The target is a winged helix-turn-helix domain-containing protein from Pseudomonadota, possibly a single domain of it: QARTLSVDGKPATLSSSEFALLKIFVNHALRTLTRKRLLELLHGPEYDGTDRGIDVQVWRLRRILETDPSTPRFIQTVRGRGYVFVPDGEAHAQT

The starting design is a 65-residue minibinder: QFSNSGNTLIIEADSDELDYERLRRDPNYRAMRLKDDGKAIYIIIFNRPVSEEEARRIVERFLRQ

A model of the two together, with the target as the first chain:
Amino acid sequence: QARTLSVDGKPATLSSSEFALLKIFVNHALRTLTRKRLLELLHGPEYDGTDRGIDVQVWRLRRILETDPSTPRFIQTVRGRGYVFVPDGEAHAQT
Amino acid sequence: QFSNSGNTLIIEADSDELDYERLRRDPNYRAMRLKDDGKAIYIIIFNRPVSEEEARRIVERFLRQ
């Protein structure tokens, strides 16, 4: 059974780690999540591993979601803070 | 189950419960479906913010028979 994301009818297959991270972003739409917070949501509050893995997983998600991963619209970087999922891909907003 | 965040409605459901193809083709909405073995999260983006009651009516309209 494949984990898939469909955007405008275009399906893409996700790994279990990609699916888990995207699900967290979707459940926290429009809220900036720090790398620490993302790791806590993925692995639990006592996880003390490196946060470098988050950047790689975000990069992988961007390649699936974004028309141009170097100019991301859906998973945006908030400089000095972390990442935010913007469902409409148009503007970063706090809600 | 659903949650509403401004112009975005997020629905967790059985994977065929909403008619994703009809939803995404409607010019009033944009839609994403995140699917895993019998379950799905639907992300529905409206052109404007909608009330929770309006969001529920839209969801009911797109329920698969």
């Amino acid at each position: 059974q494949a984990r898939t994301l469909s955007v405008d009818g275009k399906p893409a297959t996700l790994s279990s780690s990609e699916f888990a991270l995207l699900k967290i972003f979707v459940n926290h739409a429009l809220r900036t999540l720090t790398r620490k917070r993302l790791l806590e949501l993925l692995h639990g509050p006592e996880y003390d591993g490196t946060d470098r893995g988050i950047d790689v997983q975000v990069w992988r998600l961007r390649r699936i979601l974004e028309t141009d991963p170097s100019t991301p619209r859906f998973i945006q970087t908030v400089r000095g803070r972390g990442y935010v999922f913007v469902p409409d891909g148009e503007a970063h907003a706090q809600t | 189950q659903f949650s509403n965040s401004g112009n975005t409605l997020i629905i967790e459901a059985d994977s065929d419960e909403l008619d994703y193809e009809r939803l995404r083709r409607d010019p009033n909405y944009r839609a994403m479906r995140l699917k895993d073995d019998g379950k799905a999260i639907y992300i529905i983006i409206f052109n404007r913010p909608v009330s929770e009651e309006e969001a529920r009516r839209i969801v009911e309209r797109f329920l698969r028979q």

Binder strand 3 pairs with a target strand through backbone hydrogen bonds to target T4 and S6. Beside this pairing, the binder's sheet covers a largely hydrophobic surface that includes target L5, V7, F19, L22, V26, F74 and P87, while binder helix 1 meets the target loop at D8 and G9. Below, residues belong to the binder unless marked as the target's.

All structures and effects on binding are computed, not measured.

## Variant 1: R24Y

R24, in helix 1, rests against target D8 and G9. Tyrosine here is predicted to be advantageous, and the variant becomes the incumbent. Y24 keeps both contacts, while A31 gains a backbone hydrogen bond with target D8, R30 meets that same residue, and Y20 adds a bond to target S6. The ring may steady the target loop and so extend the strand pairing.

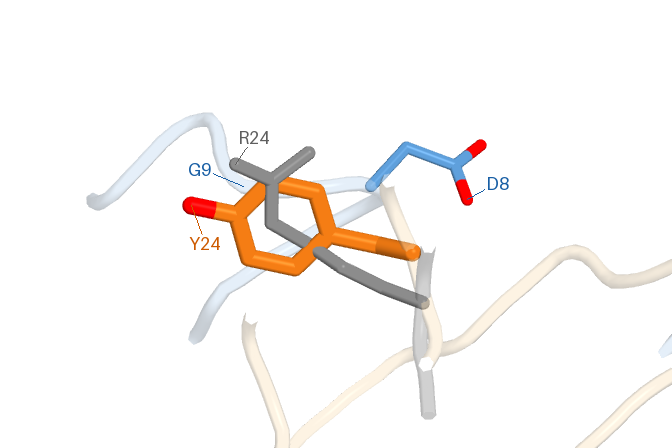
R24Y, with the old side chain in gray, the new one in orange, and target D8 and G9 in blue. Here and below, any dashes link polar atoms that lie close in one sampled model; the discussion ignores those that don't recur across predictions.

## Variant 2: A31W, M32W, K35I

In strand 3, A31 and K35 pair with the backbone of target D8 and T4, and M32 contacts target V7 and F74. The substitutions are predicted to be severely damaging. No reliable complex emerges; two tryptophans may crowd the interface, but their effect is not isolated.

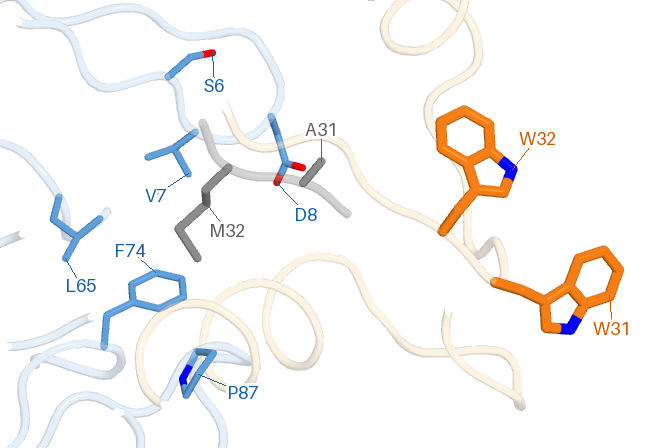
A31W and M32W overlaid on the incumbent's pose, near target V7, D8 and F74.

## Variant 3: D36E

D36, in strand 3, forms a salt bridge with target R3 and touches target F19. Glutamate is predicted to be tolerated, leaving the incumbent in place. Both interactions persist, suggesting that either acid can reach.

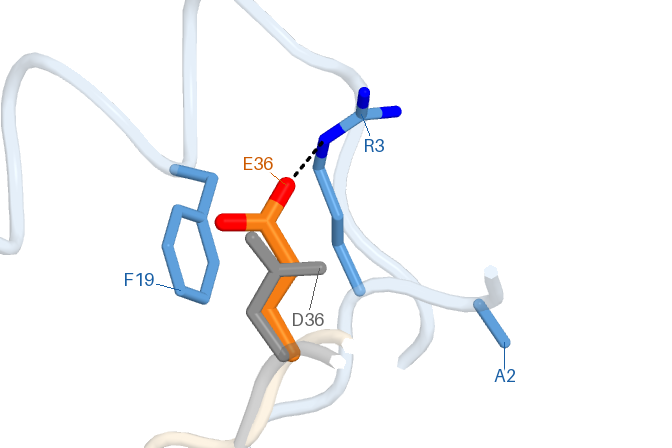
D36E beside target A2, R3 and F19.

## Variant 4: Y24K

Lysine replaces the ring lying against target D8 and G9. The predicted effect is strongly damaging. K24 touches only target G9, and Y20, R30 and A31 each lose an interaction with that loop. Positive charge apparently cannot replace a flat ring, even beside an aspartate.

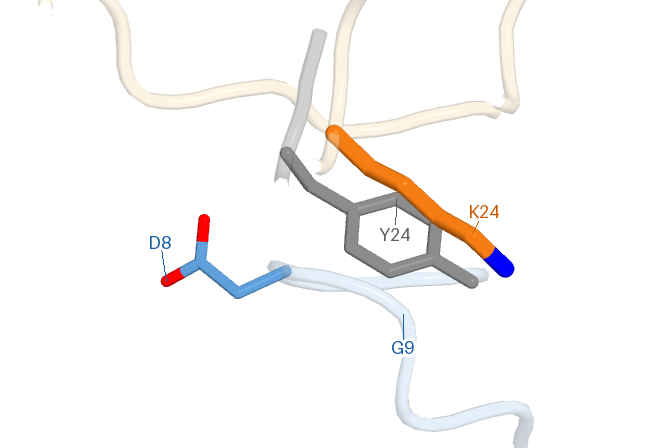
Y24K with target D8 and G9.

## Variant 5: I41Y

I41, in strand 4, sits against target K23. Tyrosine is predicted to be highly damaging. It additionally reaches target V26 and N27, and R30 gains a salt bridge with target D8, but R30 loses its bond to target D88 and I43 leaves target F85. The larger side chain may displace the sheet.

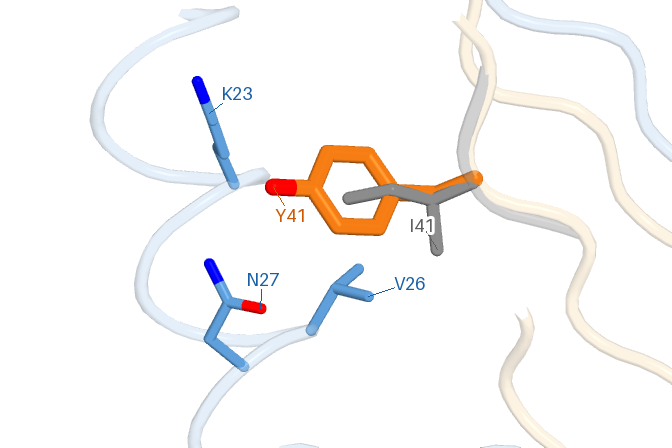
I41Y facing target K23, V26 and N27.

## Variant 6: M32S

This substitution puts a small polar residue where M32 meets target V7 and F74. It is predicted to be severely damaging. The binder can no longer be placed with confidence, which suggests that methionine's hydrophobic reach anchors strand 3.

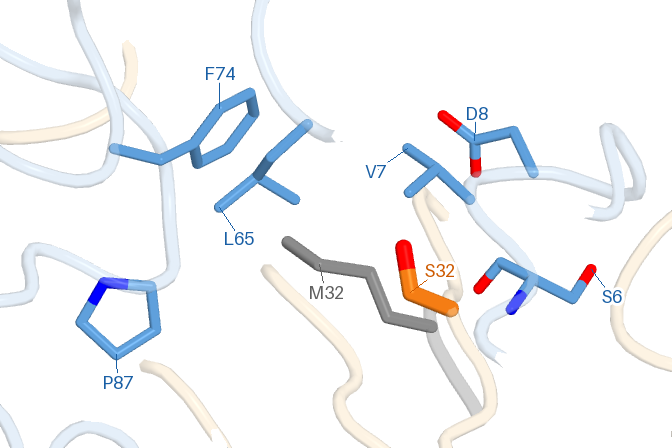
M32S overlaid on the incumbent's pose, near target V7 and F74.

## Variant 7: Y20F, M32V, I45L

Y20 in helix 1 hydrogen-bonds to target S6 and G9, M32 contacts target V7 and F74, and I45 in strand 4 meets target P87 and D88. Together the substitutions are predicted to be very damaging. The binding mode becomes uncertain. Losing methionine could suffice, given M32S, although the other changes may contribute.

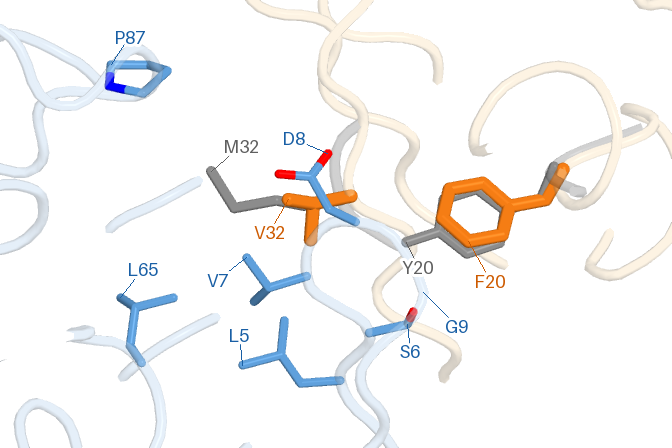
M32V and Y20F overlaid on the incumbent's pose, near target S6, V7 and G9.

## Variant 8: I10W, L34F, K35N

I10 in strand 2 touches target V26, L34 nestles among target L5, F19, L22 and K23, and K35 pairs with target T4. This combination is predicted to be severely damaging and yields no dependable arrangement. The two aromatics may overfill the hydrophobic interface.

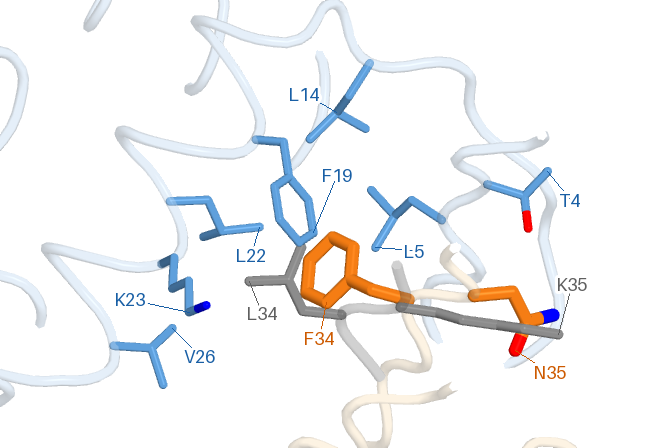
L34F and K35N with target T4, L5, F19 and L22.

## Variant 9: R30H, A31L, R33Q

R30 touches target D8 and bonds to the backbone of target D88, while A31 and R33 pair with target D8 and S6. A strongly damaging effect is predicted. The pairing survives, and H30 hydrogen-bonds to target D8 instead of D88. Y20 loses a bond to target S6, and L34 shifts from target K23 to V26. These modest rearrangements do not clearly explain the loss.

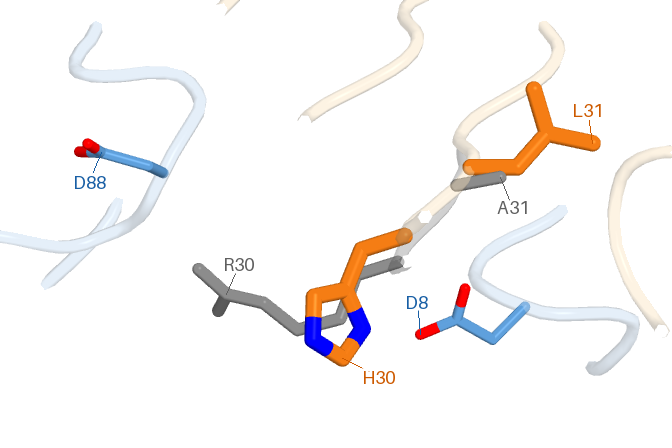
A31L and R30H near target D8 and D88.

## Variant 10: Y20L, R33V, D37Y

Y20 bonds to target S6 and G9, R33 pairs with target S6, and loop residue D37 grazes target Q1. The variant is predicted to be damaging. V33 keeps the pairing, L20 has no lasting contact, and Y37 brushes target R3. L34, D36 and I43 each lose some packing, so the cost may be spread across the interface.

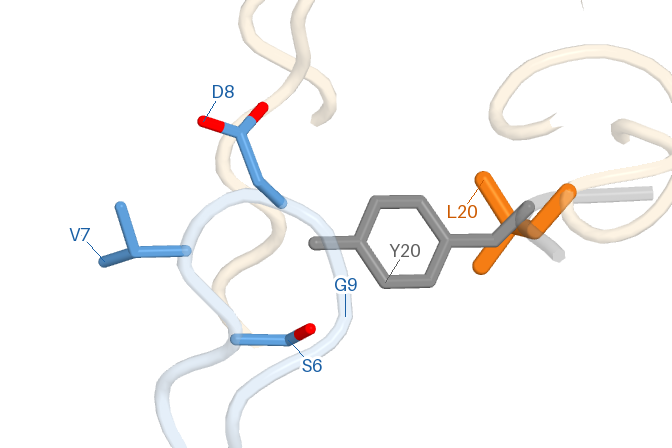
Y20L beside target S6 through G9.

## Variant 11: Y24R, D36E, D37G

Y24 covers target D8 and G9, D36 engages target R3 and F19, and D37 skims target Q1. Changing all three is predicted to be highly damaging. E36 retains the salt bridge and G37 grazes target A2, but R24 touches only target G9 and A31 loses its pairing with target D8. Removal of the ring is the likeliest cause, as with Y24K.

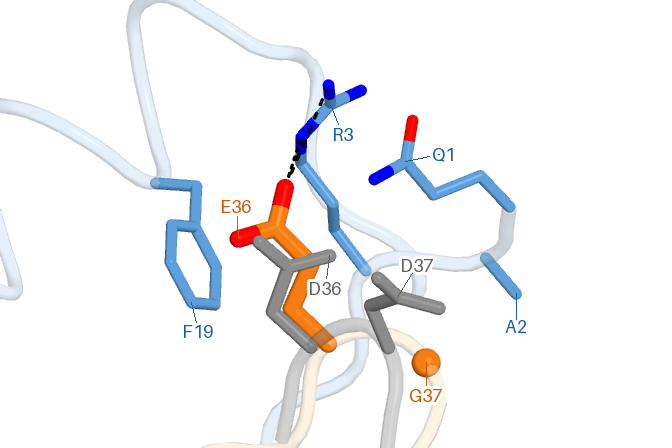
D36E and D37G with target Q1, A2, R3 and F19.

## Variant 12: M32F, K35E, D37G

M32 lies against target V7 and F74, K35 pairs with target T4, and D37 just reaches target Q1. The set is predicted to be severely damaging, with no well-defined complex. As in the other variants that replace M32, its flexible, unbranched side chain may be what is missing.

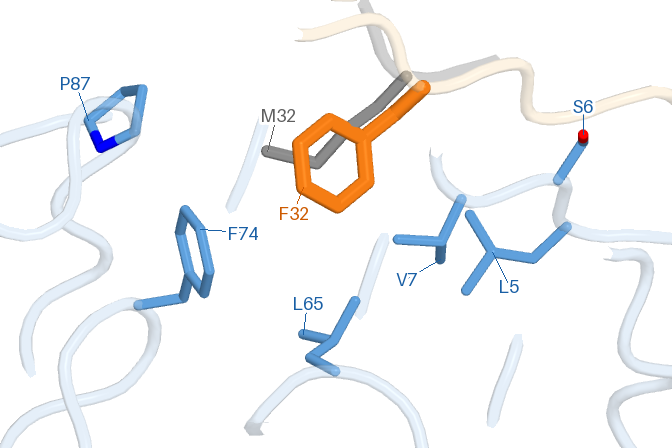
M32F among target V7, L65, F74 and P87.

## Variant 13: T8I, R33K, K35E

T8, in strand 2, touches target P87, while R33 and K35 pair with target S6 and T4. The combination is predicted to be advantageous, and all three substitutions join R24Y in the incumbent. I8 contacts target L30 as well as P87, and K33 and E35 preserve the backbone bonds. Added hydrophobic packing is a plausible reason, though no substitution is tested alone.

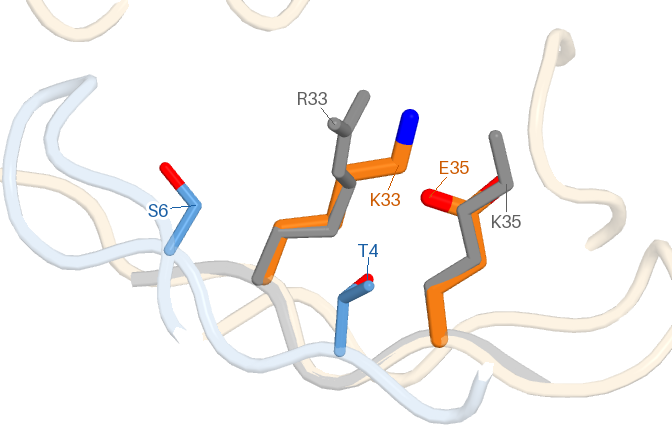
K35E and R33K opposite target T4 and S6.

## Variant 14: L34A

L34 fills the space between target L5, F19, L22 and K23. Shortening it to alanine is predicted to be very damaging. A34 reaches only target F19, and I41 loses contact with target V26. A new hydrogen bond from E35 to target T4 seemingly cannot offset the lost packing.

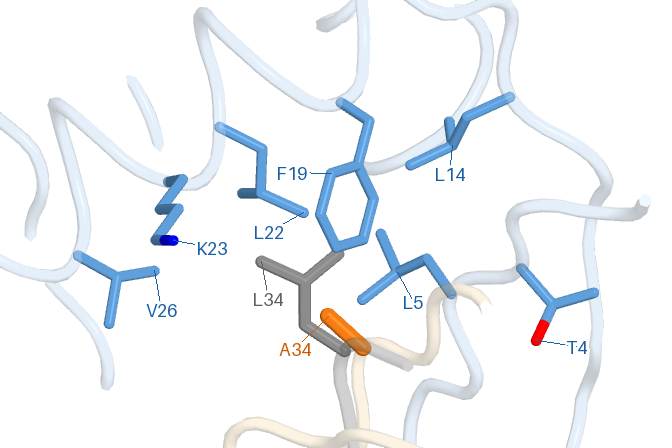
L34A amid target L5, F19, L22 and K23.

## Variant 15: Y24H

Histidine replaces the tyrosine against target D8 and G9. The exchange is predicted to be tolerated, and the incumbent stands. H24 holds both contacts, supporting the idea that an aromatic ring is what this loop favors.

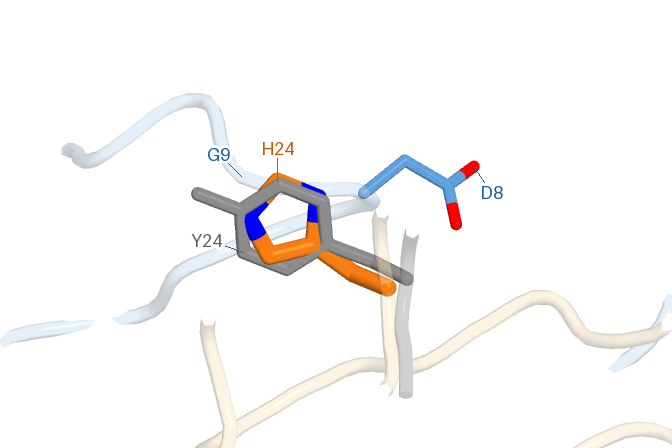
Y24H with target D8 and G9.

## Variant 16: D36E

In the current incumbent, D36 still contacts target R3 and F19. Glutamate is again predicted to be tolerated and is not adopted. The salt bridge and packing remain, so the extra methylene appears to matter little.

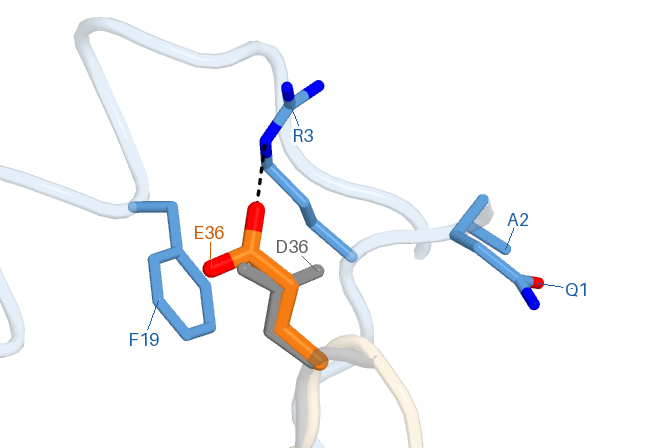
D36E near target R3 and F19.

## Variant 17: D37G

D37 makes only glancing contact with target Q1. Glycine is predicted to be neutral, so the incumbent is retained. G37 brushes target Q1 and A2; the aspartate side chain probably contributes little.

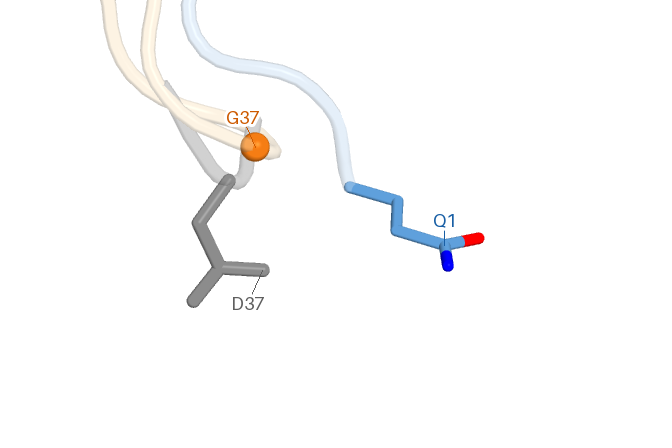
D37G beside target Q1.

## Variant 18: N7F, D36Q, I45N

Loop residue N7 hydrogen-bonds to target D88, D36 pairs its charge with target R3, and I45 rests on target P87 and D88. The predicted result is strongly damaging. F7 finds no stable partner, Q36 keeps its packing without the salt bridge, and N45 trades packing against target P87 for hydrogen bonds to the target backbone. Any of these losses could contribute.

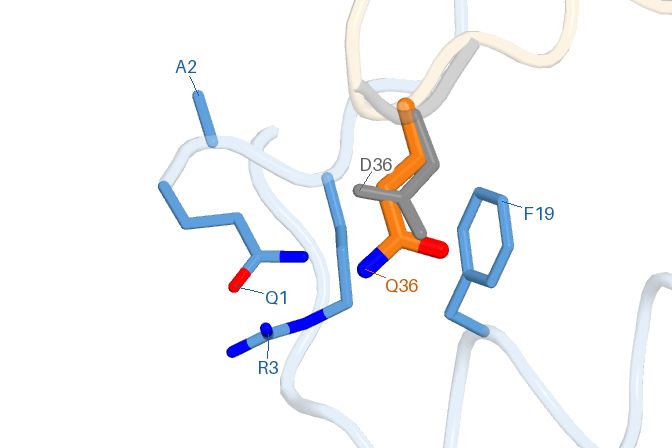
D36Q with target R3 and F19.

## Variant 19: Y20L

Y20 hydrogen-bonds to target S6, D8 and G9. Leucine is predicted to be tolerated but does not displace the incumbent. L20 makes no persistent contact, while Y24 gains a bond to the backbone of target G9, perhaps compensating. This suggests that Y20L alone does not explain variant 10, although the backgrounds differ.

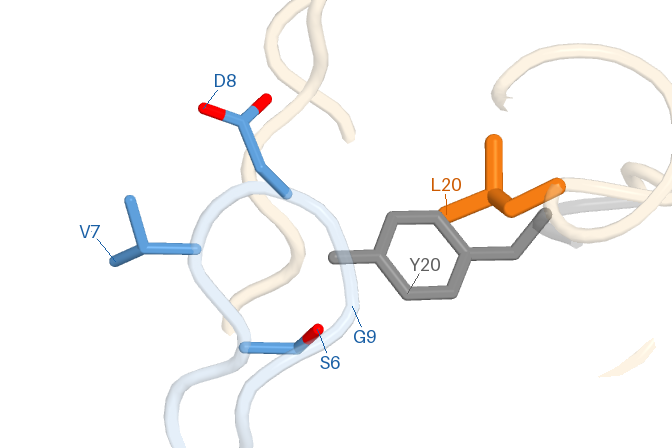
Y20L near target S6, D8 and G9.

## The resulting design

The best design is variant 13, which carries T8I, R24Y, R33K and K35E. Its interface is modelled with confidence, and its predicted binding is far better than that of the starting design.

Its sequence is: QFSNSGNILIIEADSDELDYERLYRDPNYRAMKLEDDGKAIYIIIFNRPVSEEEARRIVERFLRQ

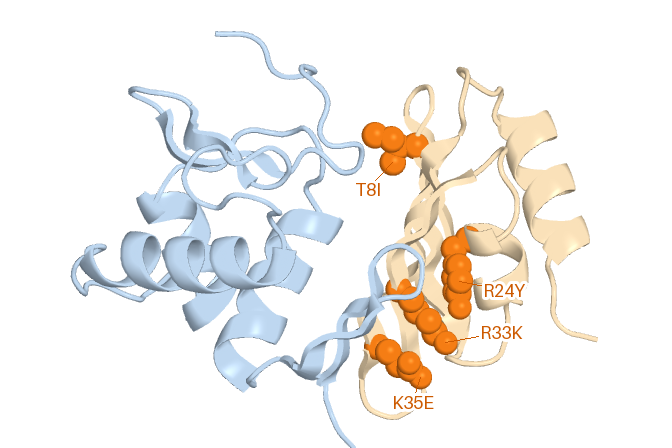
The final complex, with the target in pale blue, the binder in pale orange and the substituted side chains as orange spheres.

The predictions favor a binder whose strand 3 pairs with target T4, S6 and D8 through positions 35, 33 and 31. These bonds use the backbone, and positions 33 and 35 accept some side-chain change. The main hydrophobic anchors appear to be methionine at 32, against target V7 and F74, and leucine at 34, among target L5, F19 and L22. Isoleucines at 8, 10, 41, 43 and 45 extend the packing across target V26, L30 and P87.

At the edges, the predictions favor tyrosine or histidine at 24 and accept either acid at 36 opposite target R3, while the side chains of Y20 and D37 appear individually replaceable. They argue against shrinking either anchor, placing tyrosine at 41, or using lysine or arginine at 24. Aromatics at 32 and 34 also look unfavorable, though that evidence comes only from combined substitutions.